# Design review: a helical minibinder for bacterial riboflavin synthase

Target, bacterial riboflavin synthase: MFTGIIETIGRVEKVVPKGNYRQITICPEQPFSDLTIGESIAVSGPCLTVTAFEARSFTVEASQETLTVTTLAALSPGGRVNLERALRADSRLGGHMVTGHVDVVARVRAVAPVGRSLHVETELPRPYRALVVDKGSIALDGISLTVVAVADDRFAVNIIPETRRRTTWVDLKTGDRVNIEFDLIGKYLRRFLETTDGGSKLTLDSLREMGY

Starting binder, 76 residues: GSSEFFERLERIFDDMLDKAAEGEDPEEVLEEAIRELKELLEQYDDEVNEDIKELVNRQIRGLERVRDLVREERRR

Predicted starting complex, target first:
């Protein structure tokens, strides 16, 4: 379990294929203390298990399923990732509830500065349209963000300067691929709407008007 | 311990989503999830900090709003 508040950026040091999984060694810009084998770390969204660590680096394993449904398959040495350690009972928080289970990869459709902030438009694949609600939460590359606009084929978020500086999104460009994890409430709403004949009991528009 | 808290938290949401996909009654699924989340917070009251409690409480409030919307639609 995570919050989507990025602790630090990491740089990929090594990627080693191991048949049905990959080992990825990452060097955090701000070193992690008290790492444990078996601990979960969100790596630009997907939750991965720590299998080894050294003074300034750690190694995680990415399954073939994770590689198939995330941007992690494209990682190579020198690449940058967002890092968040799994929550502990004494963690200090912001953000929203993030599981580390990426739902889909989509492309960035537009990136525009707005003052010192960043306005980002992301592709919204049609099967996932019901999962994005205006003013709702979403995690992009593991970053907890608020949706500021929704259209048929895209949605938008605004990135405040602090989030921009502390994440890989400092260098985000149109055409980049991003990991999307939809909010848990939205996933419930989608499944509820799918089990009602065309949404006859509740409409997506009425739920969005109420802030869902 | 605390890892059990987060594992149970994830299971409550996974179960809710599975029951929704199986077509179980939406009001009953929501009520069960809300109840289980509140019970989980009570059980671990001394083991998790106020920020974690607030994170979970925000989810409970979101689910309660959806439950109320389902109830309102059924009254029409």
């Amino acid at each position: 379990m995570f919050t989507g508040i990025i602790e630090t950026i990491g740089r990929v040091e090594k990627v080693v294929p191991k048949g049905n999984y990959r080992q990825i060694t990452i060097c955090p810009e701000q070193p992690f203390s008290d790492l444990t084998i078996g601990e979960s770390i969100a790596v630009s969204g997907p939750c991965l298990t720590v299998t080894a660590f050294e003074a300034r680096s750690f190694t995680v394993e990415a399954s073939q399923e994770t590689l198939t449904v995330t941007t992690l398959a494209a990682l190579s040495p020198g690449g940058r990732v967002n890092l968040e350690r799994a929550l502990r009972a004494d963690s200090r928080l912001g953000g929203h509830m993030v599981t580390g289970h990426v739902d889909v990869v989509a492309r960035v459709r537009a990136v525009a500065p707005v003052g010192r902030s960043l306005h980002v438009e992301t592709e919204l694949p049609r099967p996932y349209r019901a999962l994005v609600v205006d003013k709702g939460s979403i995690a992009l590359d593991g970053i907890s963000l608020t949706v500021v606009a929704v259209a048929d084929d895209r949605f938008a978020v605004n990135i405040i300067p602090e989030t921009r500086r502390r994440t890989t999104w400092v260098d985000l460009k149109t055409g980049d691929r991003v990991n999307i994890e939809f909010d848990l409430i939205g996933k419930y709403l989608r499944r509820f709407l799918e089990t009602t004949d065309g949404g006859s009991k509740l409409t997506l528009d009425s739920l969005r008007e109420m802030g869902y | 311990g605390s890892s059990e808290f987060f594992e149970r938290l994830e299971r409550i949401f996974d179960d809710m989503l599975d029951k929704a996909a199986e077509g179980e009654d939406p009001e009953e699924v929501l009520e069960e999830a809300i109840r289980e989340l509140k019970e989980l917070l009570e059980q671990y009251d001394d083991e998790v900090n106020e920020d974690i409690k607030e994170l979970v409480n925000r989810q409970i409030r979101g689910l309660e709003r959806v439950r109320d919307l389902v109830r309102e639609e059924r009254r029409r």

The site combines the target's M1, a loop running from L87 to M97, a largely hydrophobic helical face at L184 to F192, and a tail that includes L207, M210 and Y212. Binder helix 1 lies across M1 and the helical face, helix 2 touches Y188 and F192, and helix 3 stretches from the loop to the tail. All structures and outcomes here are computed, with effects judged by comparing predicted interfaces rather than by experiment.

## The helical face and its borders

V29K/R58H is predicted to leave binding about the same. Binder V29 loses its packing on target Y188, and position 58 gives up a hydrogen bond to the target's G95 backbone. Neither replacement finds a steady partner, so those contacts look dispensable. The starting design remains the current lead.

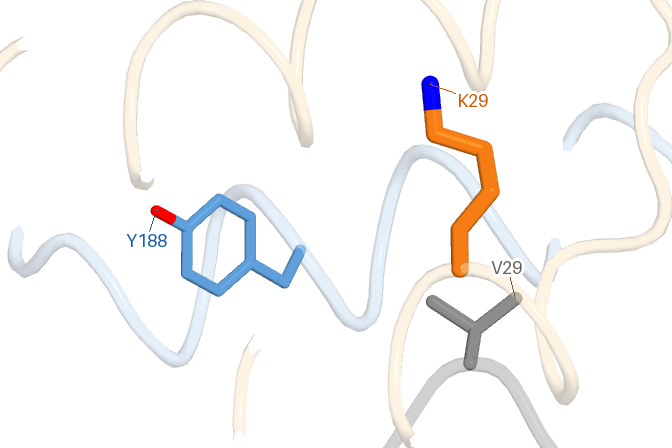
V29K near target Y188, with the old side chain gray, the new one orange and target residues blue. Here and below, any dashes link polar atoms that lie close in one sampled model; the text follows the consensus of the predictions, so the two can differ.

M16P/Q59H is predicted to improve binding and becomes the current lead. Binder P16 keeps methionine's contact with target Y188 and adds F192, while H59 trades glutamine's contact with M97 for L184, I185 and Y188. Both rings plausibly suit this hydrophobic surface, although proline usually strains a helix. Neither mutation can take the credit alone.

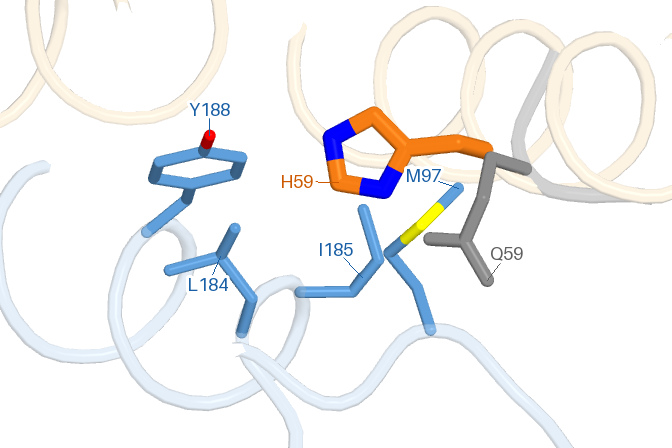
Q59H among target M97, L184, I185 and Y188.

With L69I, predicted binding is essentially unchanged. The binder's isoleucine still meets target M210 and also reaches L189. Either aliphatic side chain seems adequate, and the current lead keeps leucine.

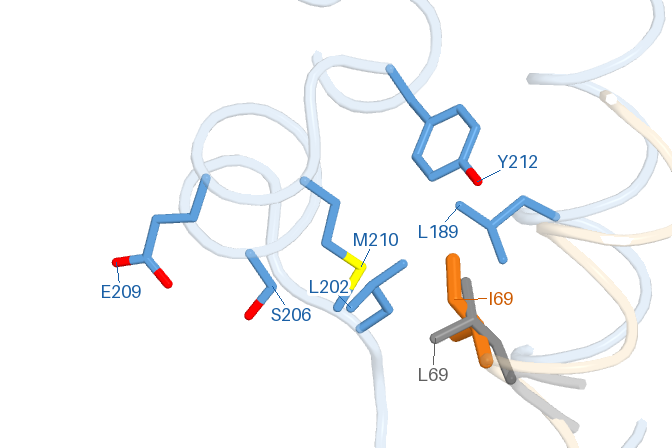
L69I beside target L189 and M210.

## The loop and the adjoining helix

F6M is predicted to impair binding and is dropped. Methionine touches target L87 and R88 just as the binder's phenylalanine does, but binder N49 loses its hydrogen bond to the target's A89 backbone. A rigid aromatic ring may fill this spot better than a flexible chain.

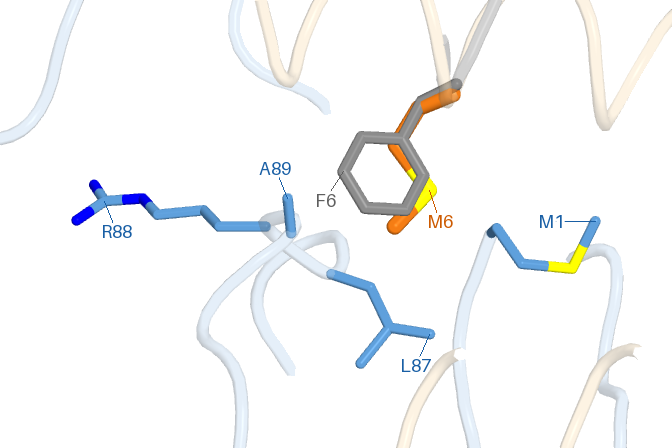
F6M facing target M1, L87, R88 and A89.

N49Y/H59Y is set aside because it is predicted to impair binding. Binder Y49 still bonds to the target's A89 backbone and also packs on D90. Binder Y59 keeps target I185 and gains M97 and a hydrogen bond to D183, but leaves L184 and Y188. Tyrosine may be too long for the niche that histidine occupies, though either mutation could be responsible.

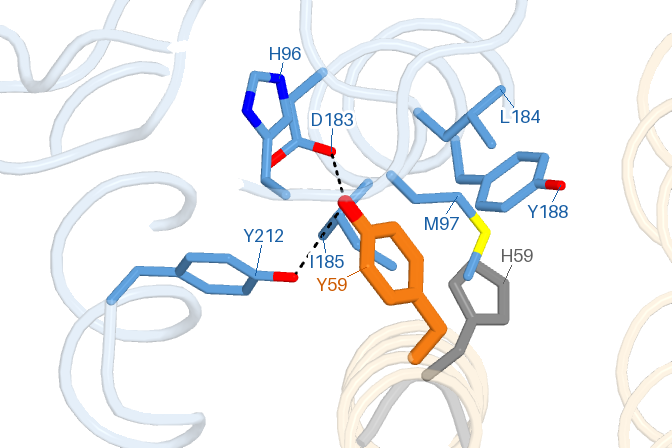
H59Y surrounded by target M97, D183, L184, I185 and Y188.

## The rim

A21G makes no appreciable difference to predicted binding and is not kept. Alanine and glycine alike only graze target R191, so the binder's methyl group probably contributes little.

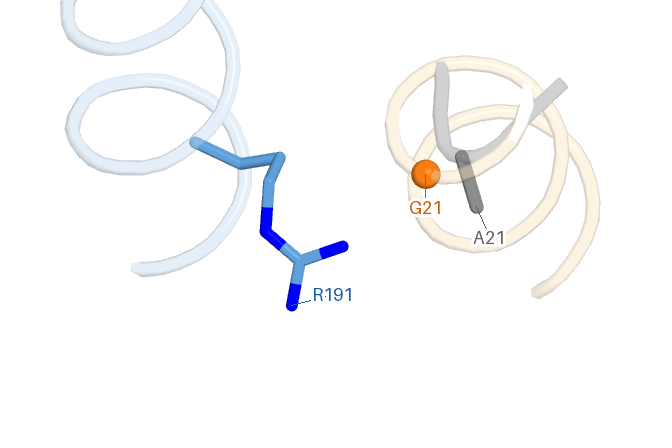
A21G next to target R191.

For E47L, the prediction is again level with the current lead, which stands. Binder position 47 hardly reaches target A89 with either side chain, giving leucine little to bury. Binder N49 loses its hydrogen bond to A89 here too, so that loss alone is unlikely to explain the F6M result.

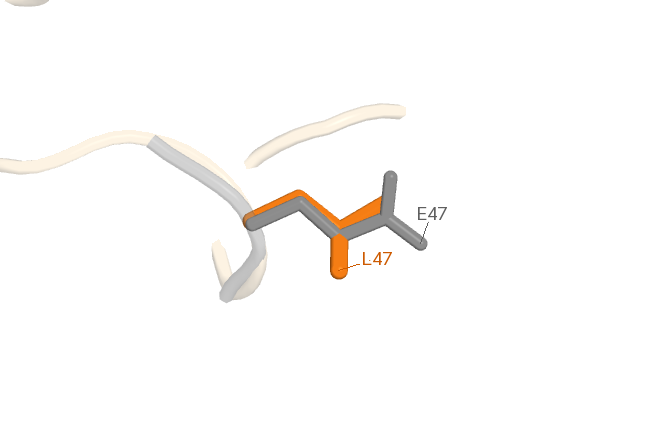
E47L, with no target residue close enough to be drawn.

D15E/D51G is predicted to have little effect and is not adopted. Binder position 15 has no lasting target contact with either acid. Glycine at 51 gives up most of aspartate's packing on target L93, while binder L9 gains M97, so the changes may be minor or may offset each other.

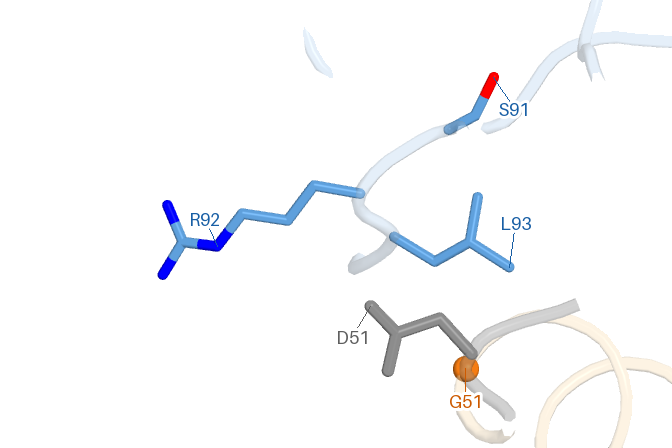
D51G beside target S91, R92 and L93.

## Helix 3 and the hydrophobic surface toward the tail

V66F leaves predicted binding roughly where it was, and valine stays. The binder's ring extends from target L189 to Y188, F192, L202 and M210, but binder P16 and L30 both lose F192. The larger residue seems to redistribute packing rather than add to it.

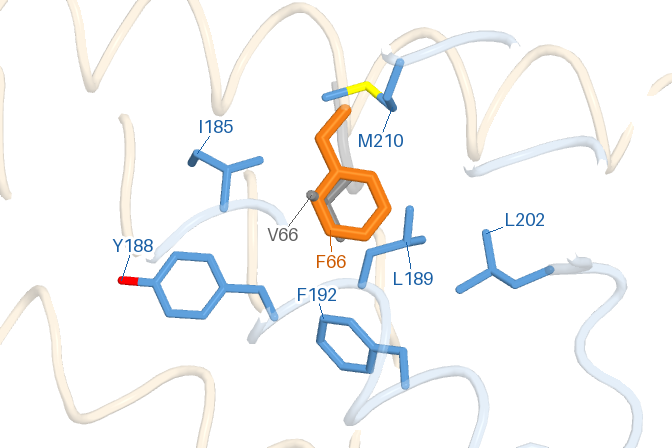
V66F among target Y188, L189, F192, L202 and M210.

E10I/V66Q is predicted to impair binding severely and is rejected. No reliable bound arrangement emerges, so the new contacts are unknown. In the current lead, binder E10 rests on target M1 and V66 on L189. Putting a polar amide against a hydrophobic surface could be costly, as could losing the glutamate near the target's amino terminus, and this design cannot separate the two.

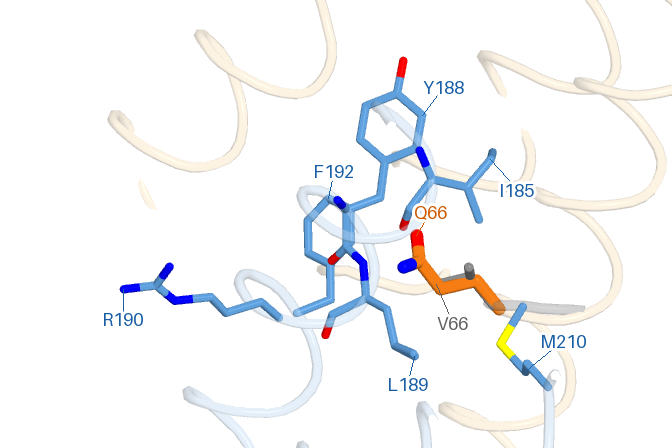
V66Q laid onto the earlier design's pose, near target I185, Y188, L189 and F192.

F6M/R65T is predicted to impair binding, leaving the current lead in place. Binder M6 touches target M1 as well as L87 and R88, and T65 adds L207 to arginine's contact with M210. The extra contacts do not explain the decline. F6M is unfavorable by itself, so threonine need not be at fault.

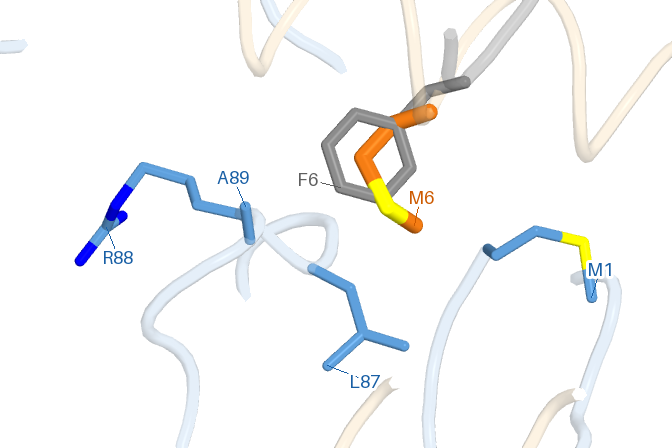
F6M against target M1, L87 and R88.

A20G/R65M is predicted to improve binding and takes over as the current lead. Binder G20 withdraws from the packing that alanine makes on target R191 and F192, while M65 spreads from M210 onto S206 and L207. Binder R58, L69 and V70 also gain target Y212, T203 and L193, respectively. An uncharged, flexible chain plausibly suits the greasy tail better than arginine, but glycine's share is unresolved.

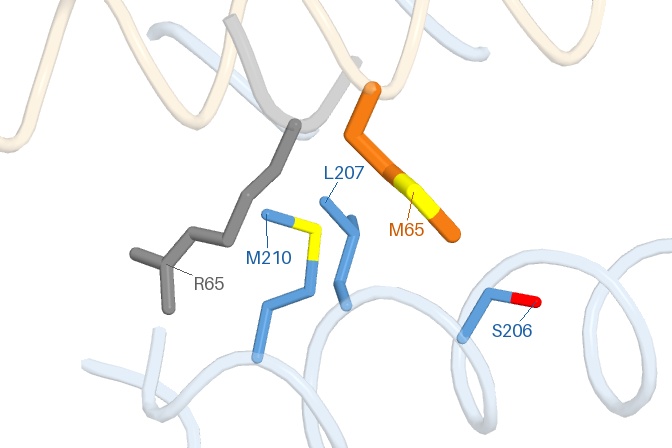
R65M alongside target S206, L207 and M210.

## The start of helix 3 and the target loop

L55A, a single mutation, is predicted to improve binding and is carried forward. The binder's leucine touches target L93, H96 and M97, whereas alanine keeps only M97. Binder S2 and E10 gain hydrogen bonds to the backbones of target A89 and M1, while N49 swaps its bond to S91 for packing. Removing bulk may let the neighboring parts of the binder settle more comfortably.

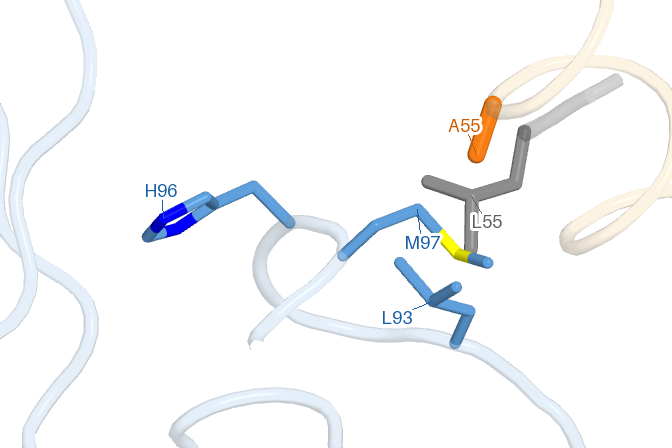
L55A facing target L93, H96 and M97.

Relative to this new lead, I52V/R58Q is predicted to impair binding and is discarded. Binder V52 holds target L93 but no longer reaches A89, and Q58 only brushes Y212, on which arginine packs. Both shorter side chains lose useful-looking contacts, so either may matter.

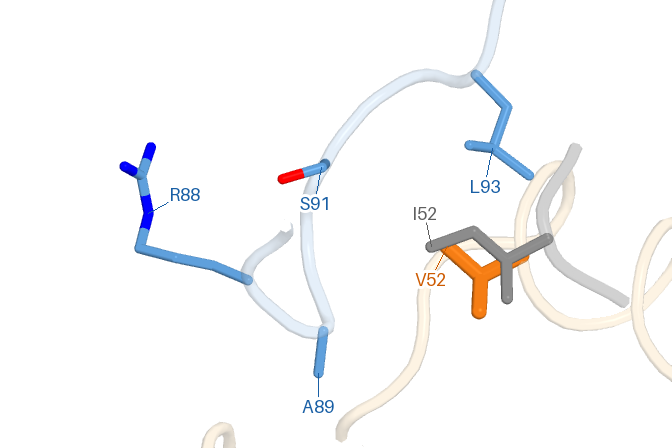
I52V near target A89 and L93.

R8E/N49S is predicted to be about neutral and is not retained. Binder position 8 has no stable target partner with either charge. Binder S49 preserves the backbone-to-backbone hydrogen bond with target A89 and the packing on D90, loses R92, and bonds to the S91 backbone. A small polar residue appears sufficient here.

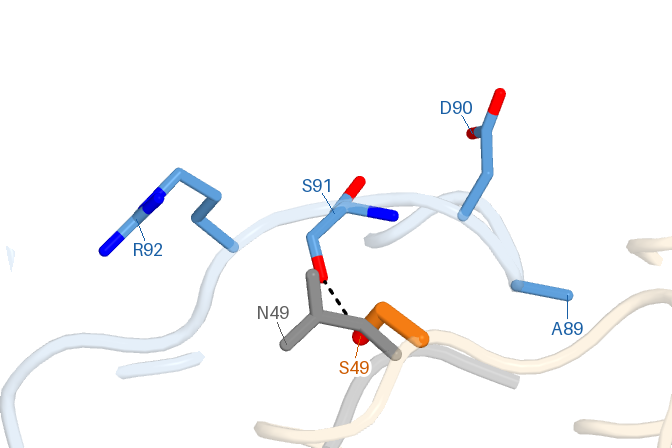
N49S along target A89, D90, S91 and R92.

## What the target favors

The best design carries M16P, A20G, L55A, Q59H and R65M. It is predicted to bind far better than the start, with a confidently modelled interface.

Its sequence: GSSEFFERLERIFDDPLDKGAEGEDPEEVLEEAIRELKELLEQYDDEVNEDIKEAVNRHIRGLEMVRDLVREERRR

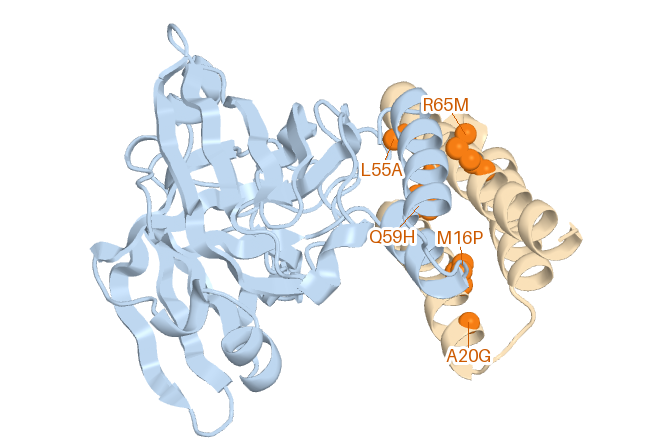
The whole final complex, with the target pale blue, the binder pale orange and side chains that differ from the start as orange spheres.

The predictions favor hydrophobic and ring-shaped side chains over the target's L184 to F192 face, supplied by binder F13, P16, L17, H59, L63 and V66. Of these, F13, L17 and L63 are never varied, and P16 and H59 are supported only as a pair. Toward the tail, the favored design has methionine at binder 65, introduced together with G20, and a long arginine at 58. Position 69 accepts leucine or isoleucine.

At the target's M1 and loop, the predictions favor phenylalanine at binder 6 and a small alanine at 55, the two preferences isolated by single mutations. They also support keeping E10, I52 and a small polar residue at 49. Binder positions 8, 15, 21 and 47 offer little with the substitutions tried.

The changes to avoid on this evidence are F6M, restoring leucine at 55, and the pairs N49Y/H59Y, I52V/R58Q and especially E10I/V66Q. Overall, the predictions reward side chains sized to their local space more than sheer contact area.